# Minibinder mutants against a copper-binding protein

The target was a copper-binding protein from Pseudomonadota.

Target sequence: MKTTGLALALALACASAYGAGDLTRQEPTRVTMVLGNAKGEHRFSPDSLTLETGKLYVLRLENPSANEYYFGSQGLADAVYSRKVVVLGPDAKAVAEVYGPVRRVELKPGSVVEWWFLPVRTGRFEDVMSTRTHTEAGMRATIDVK

Starting minibinder: MSEKLKKVAEKLAEKYKDKKGFKQLLFLDEDPILVFVKYEDNGEEYHYLFLVPLDVAEEKNLEELTEKIGNAIDYYISAGDKKNFVYVDVR

Backbone model:
Amino acid sequence: MKTTGLALALALACASAYGAGDLTRQEPTRVTMVLGNAKGEHRFSPDSLTLETGKLYVLRLENPSANEYYFGSQGLADAVYSRKVVVLGPDAKAVAEVYGPVRRVELKPGSVVEWWFLPVRTGRFEDVMSTRTHTEAGMRATIDVK
Amino acid sequence: MSEKLKKVAEKLAEKYKDKKGFKQLLFLDEDPILVFVKYEDNGEEYHYLFLVPLDVAEEKNLEELTEKIGNAIDYYISAGDKKNFVYVDVR
Repeated sequence: MKTTGLALALALACASAYGAGDLTRQEPTRVTMVLGNAKGEHRFSPDSLTLETGKLYVLRLENPSANEYYFGSQGLADAVYSRKVVVLGPDAKAVAEVYGPVRRVELKPGSVVEWWFLPVRTGRFEDVMSTRTHTEAGMRATIDVK
Repeated sequence: MSEKLKKVAEKLAEKYKDKKGFKQLLFLDEDPILVFVKYEDNGEEYHYLFLVPLDVAEEKNLEELTEKIGNAIDYYISAGDKKNFVYVDVR
């Protein structure tokens, strides 16, 4: 007599393969951009990112420097649905969450924020900026959404 | 996510799994609920975001909510507006 219980179990497993877990729980794709550095150089690191529509991103913005920096891109802001900005405290715990459209964020020395967003349009965004003075000093970045 | 919302997501996924041109359905159970659709037609790719207020979604039963969201998706992928951002009023 053949062992028949295994074949029935496989059929049930196949029937549940599409389950709600895959559709309702999307782990965010985490990317990091560092503003400035300990030497006081004005830069974004990396200065190029490639993203995709239909993926939830967490953009971790870090300012390890002694300078104040902004992060903003009107082009990117217009191409995404902004889920939230999370302000992290010194122990990496969230101390505030901001909902709504995000034009730009200012990062004080030593601060870290997370911008959670879903890209909904493609584009090449070269308007990533801290301040105009920082741009003139070479602080530039490009974000591609494909 | 509530059991109702999980079942809505499953029914939507089943409805579209074999639909020509349908590239992605993403269902995020936040307030509002986000339903992102990526659809391809004649070599062009379209992006739709449907927003369903959570309190309105909670007031509808499984069948009503599934039908409401599915009708909105069907309108835009079959005959409708090419806009990439759609608010679905289910009140």

All structures here were modelled, and the binding outcomes are predictions drawn from them rather than measurements.

## The binder's sheet and helices

The first mutant combined Leu34Val, Glu45Gln and Gly70Ser in the binder. Leu34, in strand 2, had rested against target Tyr81, while Glu45 (strand 3) and Gly70 (helix 3) had no lasting target contacts. According to the structural model, the mutations increased binding. Val34 kept the Tyr81 contact, Gln45 grazed target Thr53 and Lys146, and Ser70 stayed clear. The binder shifted, bringing its Leu28 against target Leu56 and breaking a backbone hydrogen bond between its Phe27 and target Leu23. No single mutation could be credited. This mutant became the template, the best design so far and the basis for further mutations.

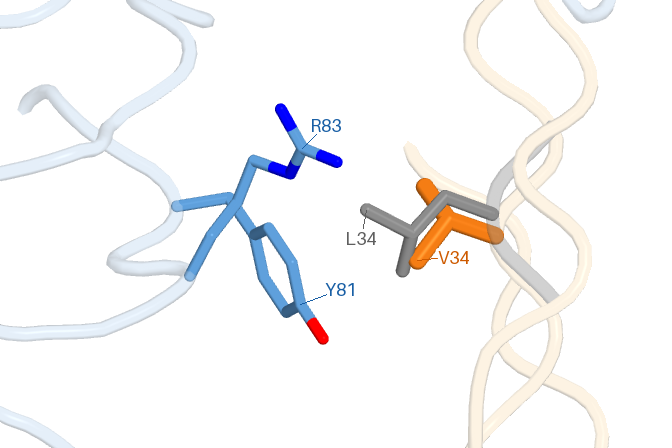
Leu34Val with target Tyr81 and Arg83, the old side chain in gray, the new one in orange and target residues in blue. Dashes in these pictures mark polar contacts in a single prediction; the description keeps to bonds found in a majority of the models.

Ala9Gly was paired with Phe85Tyr. Ala9, in helix 1, had brushed target Ala20 and Leu23, and Phe85, in strand 4, had lain against target Val120 and Arg121. Modelled in complex, the mutant was seemingly a stronger binder. Gly9 made no lasting contact. Tyr85 stayed against Arg121 and hydrogen-bonded to target Thr122, while binder Tyr87 settled on Val120. The added hydroxyl may have helped, but its effect was not isolated. Both mutations entered the template.

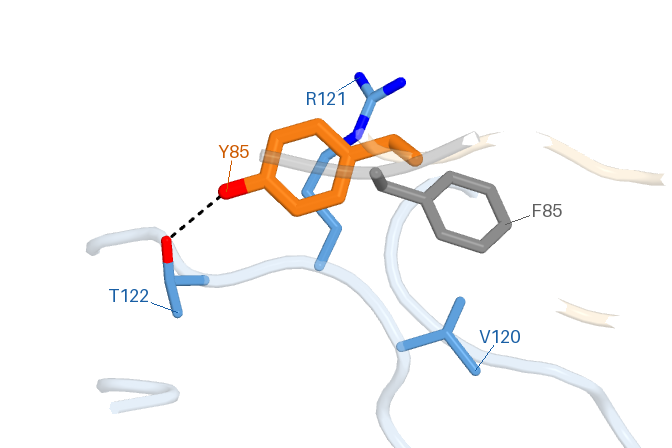
Phe85Tyr with target Val120, Arg121 and Thr122.

Leu25Glu, Lys38Ile and His47Trp changed strands 1, 2 and 3, respectively. Leu25 had no steady target contact. Lys38 and His47 had both hydrogen-bonded to target Thr53, with His47 also touching target Val120. Relative to the template, the predicted association was greatly weakened, and no reliable complex emerged. Replacing both polar partners of Thr53 with hydrophobic residues was a plausible cause, although Glu25 could have contributed.

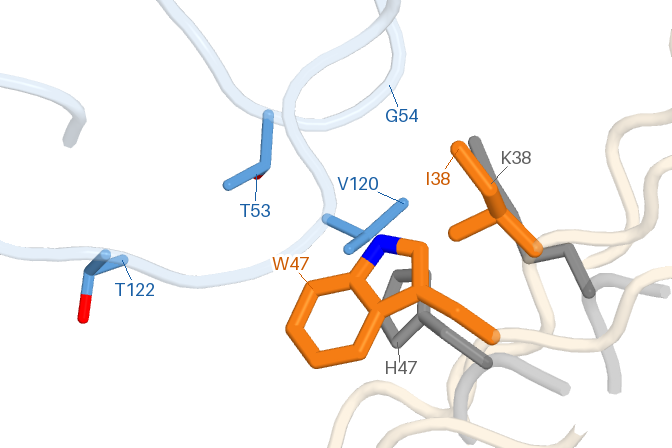
His47Trp and Lys38Ile with target Thr53, Gly54, Val120 and Thr122.

## Along the binder's outer strands

Leu28Trp enlarged a strand 1 residue that had sat against target Leu56 and Arg83. Predicted recognition of the target was poorer than in the template. Trp28 kept those partners and also reached target Leu23, Thr24, Tyr81 and Leu118. However, the binder moved, and its Leu26 lost target Leu56. The bulky indole probably gained its contacts at the expense of its neighbours' fit.

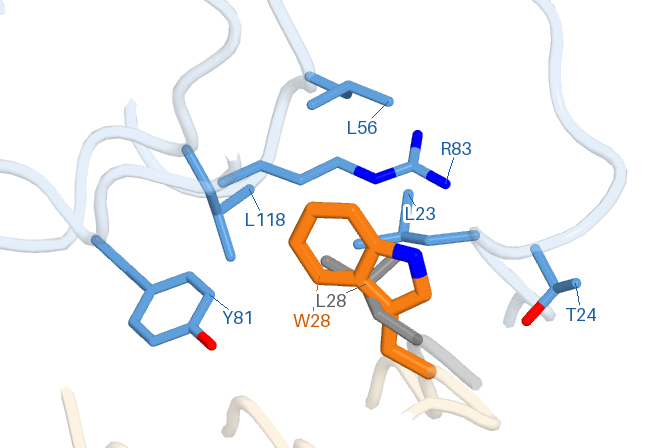
Leu28Trp with target Leu23, Thr24, Leu56, Tyr81, Arg83 and Leu118.

Glu30Tyr came with Tyr85Leu. Glu30, in the loop after strand 1, had formed a salt bridge with target Arg83, and Tyr85 had engaged target Arg121 and Thr122. The model indicated a large decrease in binding. Tyr30 lay against Arg83 but had no charge to pair with it. Leu85 touched target Val120 and Arg121 without a hydrogen bond. Either mutation could have been responsible.

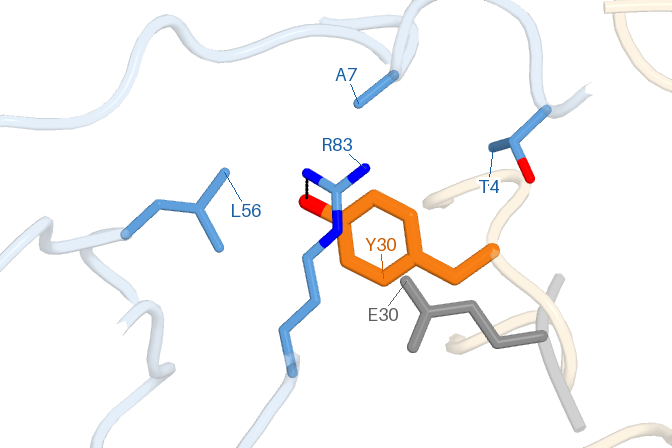
Glu30Tyr with target Thr4, Ala7, Leu56 and Arg83.

Phe27Ala and Tyr85Thr removed aromatic rings from strands 1 and 4. Phe27 had only skimmed target Leu23 and Thr24, whereas Tyr85 had leaned on target Arg121 and bonded to Thr122. The modelled mutant appeared to be a much weaker binder. Ala27 touched Leu23, and Thr85 contacted target Val120 and hydrogen-bonded to its backbone. In the shifted complex, binder Leu51 left target Tyr81. The new hydrogen bond apparently did not compensate for the lost rings.

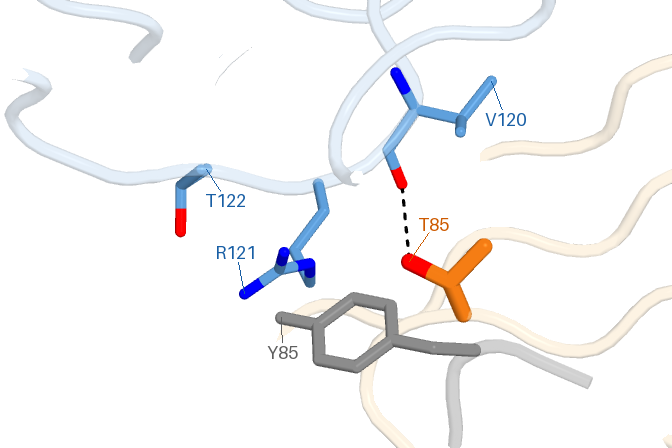
Tyr85Thr with target Val120, Arg121 and Thr122.

## The binder's first helix and first strand

Ala13Gly trimmed a helix 1 residue with no persistent target contact. It left the predicted association about the same. Gly13 grazed target Gly21, and binder Asn84 replaced Tyr85 as the hydrogen-bond partner of target Thr122. The methyl group seemed to matter little, and the template was kept.

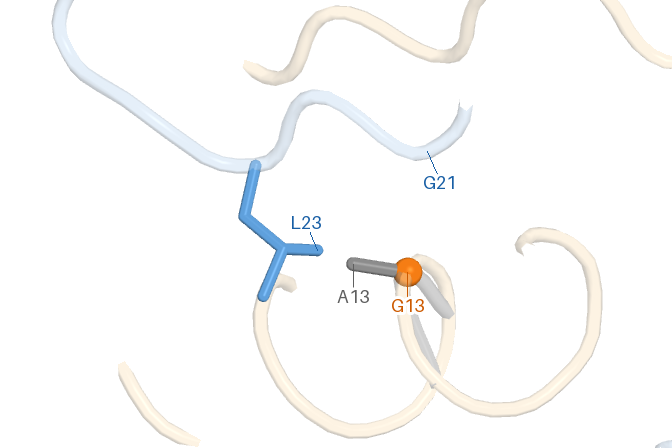
Ala13Gly with target Gly21 and Leu23, the old binder laid onto the new pose.

Phe27Ser, made alone, replaced the ring that had brushed target Leu23 and Thr24. Computed recognition fell below that of the template. Strand 1 formed new backbone hydrogen bonds, from Ser27 to target Gly21 and Leu23 and from nearby residues to target Gly19 and Gly21. Meanwhile, binder Leu26 and Leu28 both lost target Leu56, and Leu26 also lost target Leu118. The new pairing seemed a poor exchange for that hydrophobic packing.

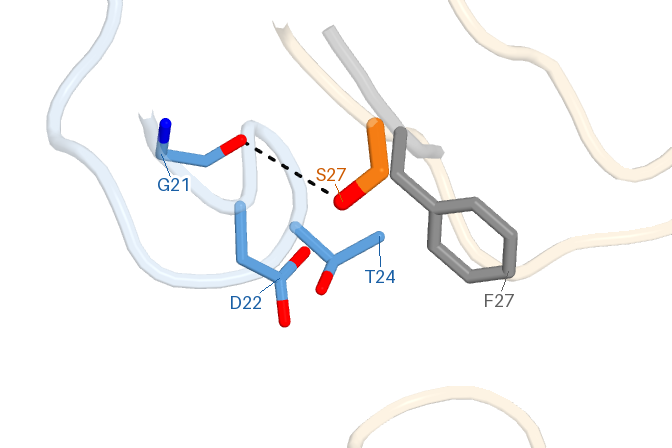
Phe27Ser with target Gly21, Asp22 and Thr24.

## Facing target Thr53 and Tyr81

Lys38Arg kept the positive charge of a residue that had lain against target Thr53 and hydrogen-bonded to both its side chain and its backbone. According to the model, binding decreased sharply. Arg38 made only glancing contact with Thr53, and the hydrogen bonds were gone. Charge alone was evidently insufficient, and the site probably suited lysine's compact amine better than a broad, flat guanidinium group.

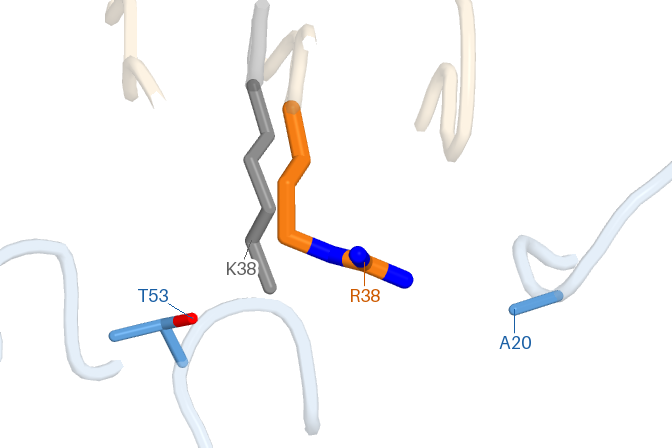
Lys38Arg with target Ala20 and Thr53.

Glu30His was combined with Leu49Lys. Glu30 had paired with target Arg83, and Leu49, in strand 3, had nestled against target Tyr81 and Val120. In the prediction, this mutant was seemingly a far weaker binder, and its placement was too uncertain to assign contacts. Losing the salt bridge and putting a charge on a hydrophobic patch were both plausible causes.

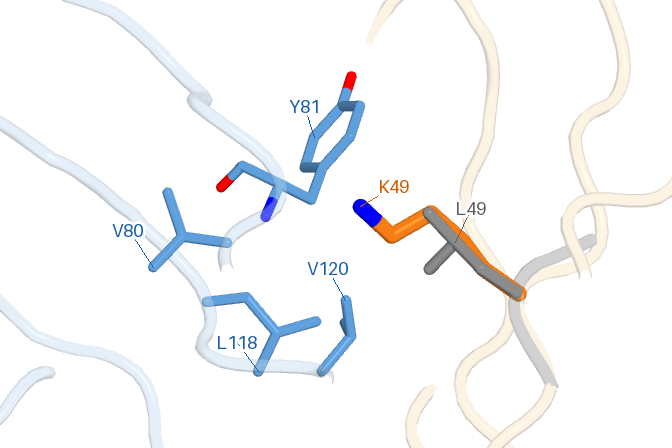
Leu49Lys with target Val80, Tyr81, Leu118 and Val120, the mutant laid onto the earlier design's pose.

Gln24Ile and Lys38Glu altered the partners of a single target loop. Gln24, in strand 1, had hydrogen-bonded to the backbone of target Gly54, and Lys38 to target Thr53. The pair severely weakened the predicted association and gave no trustworthy binding mode. Neither new side chain would normally donate a hydrogen bond, which may have left the loop without the partners it needed.

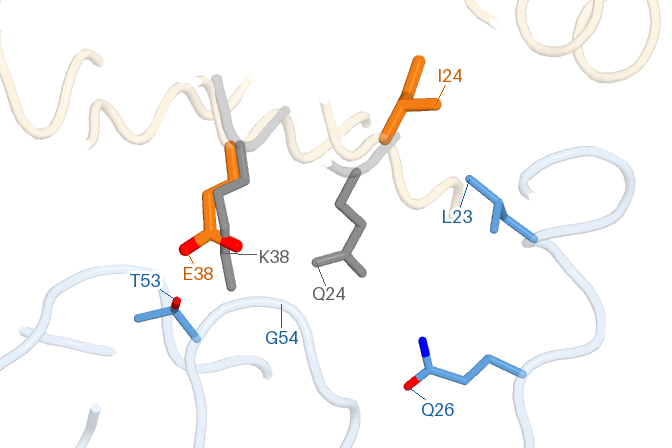
Gln24Ile and Lys38Glu with target Leu23, Gln26, Thr53 and Gly54, the mutant laid onto the earlier design's pose.

## Near the target's N-terminal segment

Leu26Phe, Phe27Tyr and Glu30Ser were made together. Leu26 had contacted target Gln26, Leu56 and Leu118, Phe27 had skimmed target Leu23 and Thr24, and Glu30 had paired with target Arg83. Predicted recognition was far poorer than in the template. Phe26 moved to target Gly19, Ala20, Gly21 and Leu23, Tyr27 made backbone hydrogen bonds to Gly21 and Leu23, and Ser30 just reached target Tyr81. Binder Gln24 lost target Gly54, and Leu28 lost Leu56. As with Phe27Ser, the strand seemed to have traded better contacts for backbone pairing.

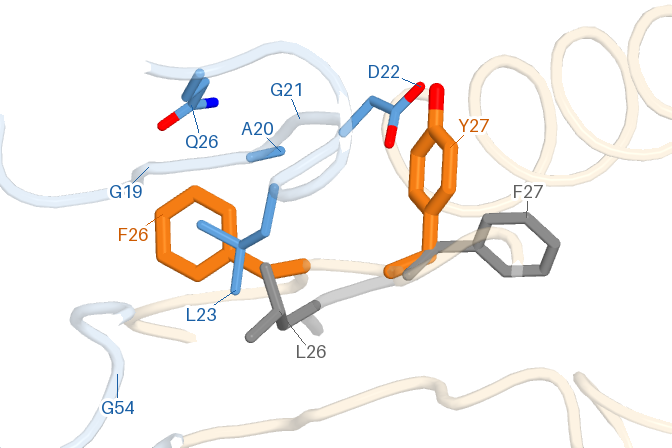
Leu26Phe and Phe27Tyr with target Gly19, Ala20, Gly21, Asp22, Leu23, Gln26 and Gly54.

The next mutant carried Leu25Arg, Phe27Ser and Pro32Phe. Leu25 had no regular target partner, Phe27 had lightly touched target Leu23 and Thr24, and the loop residue Pro32 had grazed target Tyr81. The model indicated much less binding and could not place the binder reliably. Phe27Ser alone had cost less, so the other mutations probably added to the loss, though their slight original contacts did not explain how.

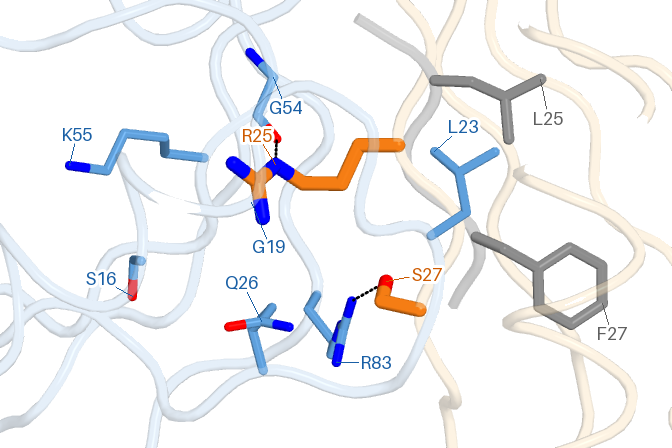
Leu25Arg and Phe27Ser with target Ser16, Gly19, Leu23, Gln26, Gly54, Lys55 and Arg83.

Met1Tyr accompanied Phe27Trp. Met1, at the binder's N-terminus, had rested on target Thr24, and Phe27 had brushed Leu23 and Thr24. The modelled mutant was apparently a weaker binder. Tyr1 grazed target Arg25, Trp27 lay against Leu23, and the binder shifted. These contacts offered no clear reason for the decline.

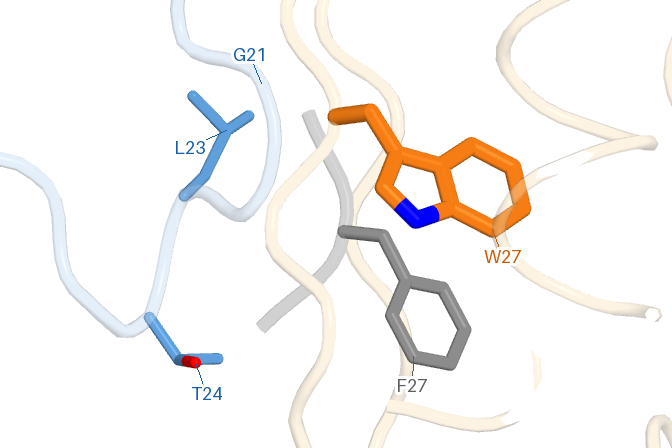
Phe27Trp with target Gly21, Leu23 and Thr24.

Met1Leu changed only the terminal residue that had touched target Thr24. The computed association was essentially unaltered. Leu1 had no steady contact, and binder Asn84 again took over target Thr122 from Tyr85. The methionine contact looked dispensable, which pointed tentatively to Trp27 as the problem in the preceding mutant. The template was retained.

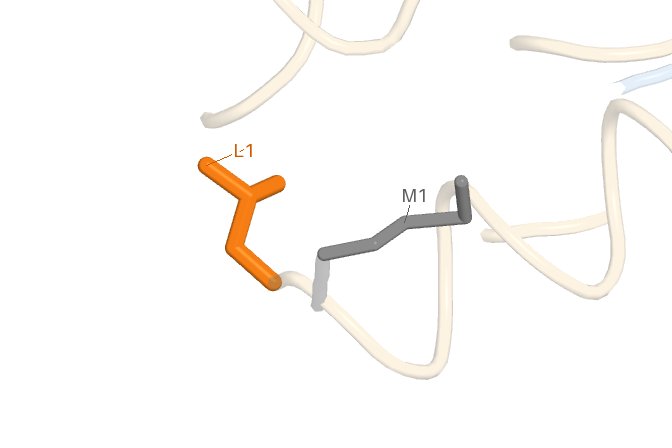
Met1Leu, with the old binder laid onto the new pose and no target residue close enough to be drawn.

## Around target Val120

Phe36Thr was paired with Tyr85Lys. Phe36, in strand 2, had spanned target Thr53, Gly54, Leu118 and Val120, while Tyr85 had engaged target Arg121 and Thr122. Predicted recognition was much poorer, with no dependable complex. Threonine was probably too small to cover the same surface, and Lys85 may have been repelled by Arg121, but the two effects were not separated.

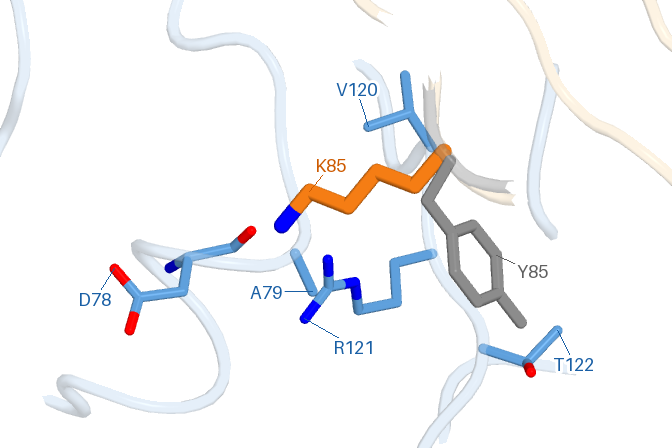
Tyr85Lys with target Asp78, Ala79, Val120, Arg121 and Thr122, the mutant laid onto the earlier design's pose.

Tyr87Arg replaced a strand 4 ring that had rested on target Val120. According to the structural model, it increased binding, and the mutant became the template. Arg87 made no steady target contact. Binder Asn84 lay against target Arg121 and hydrogen-bonded to Thr122 in place of Tyr85. Similar exchanges had occurred with Ala13Gly and Met1Leu without benefit, so the contacts did not explain the gain.

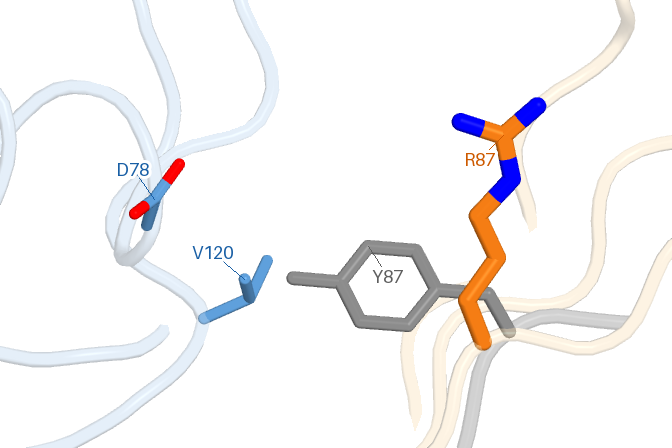
Tyr87Arg with target Asp78 and Val120.

## What the predictions favored

The best design overall carried Ala9Gly, Leu34Val, Glu45Gln, Gly70Ser, Phe85Tyr and Tyr87Arg. It was predicted to bind far better than the starting design, through a confidently modelled interface.

Final sequence: MSEKLKKVGEKLAEKYKDKKGFKQLLFLDEDPIVVFVKYEDNGEQYHYLFLVPLDVAEEKNLEELTEKISNAIDYYISAGDKKNYVRVDVR

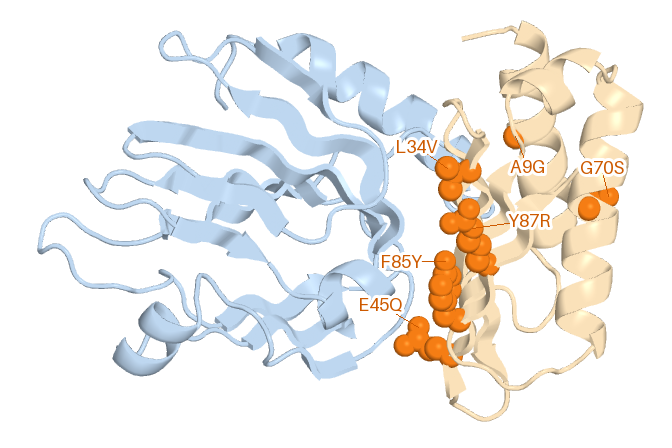
The whole final complex, with the target in pale blue, the binder in pale orange and side chains that differ from the start as orange spheres.

The predictions favored a hydrophobic sheet face bordered by well-placed polar groups. Binder Leu26 and Leu28 covered target Leu56, Val34, Leu49 and Leu51 gathered around target Tyr81, and the ring of Phe36 reached target Leu118 and Val120. Nearby, binder Gln24 hydrogen-bonded to target Gly54, and Lys38 and His47 to target Thr53. Lysine at position 38 had the clearest support, since even arginine fared much worse.

The models also favored an acid at binder position 30 opposite target Arg83, and an aromatic residue at position 85 against target Arg121, although neither position was mutated alone. Target Thr122 accepted either Tyr85 or Asn84 as its partner. Arginine was preferred to tyrosine at position 87, for reasons that remained unclear.

Changes to avoid included extra bulk at binder position 28, loss of the hydrogen-bond donors facing the target's Thr53 loop and, less certainly, a charge at position 49 or a small residue at 36. Every mutant that replaced binder Phe27 was predicted to bind less well, despite that residue's slight contact. Added contacts brought no predicted benefit when they drew strand 1 away from target Leu56.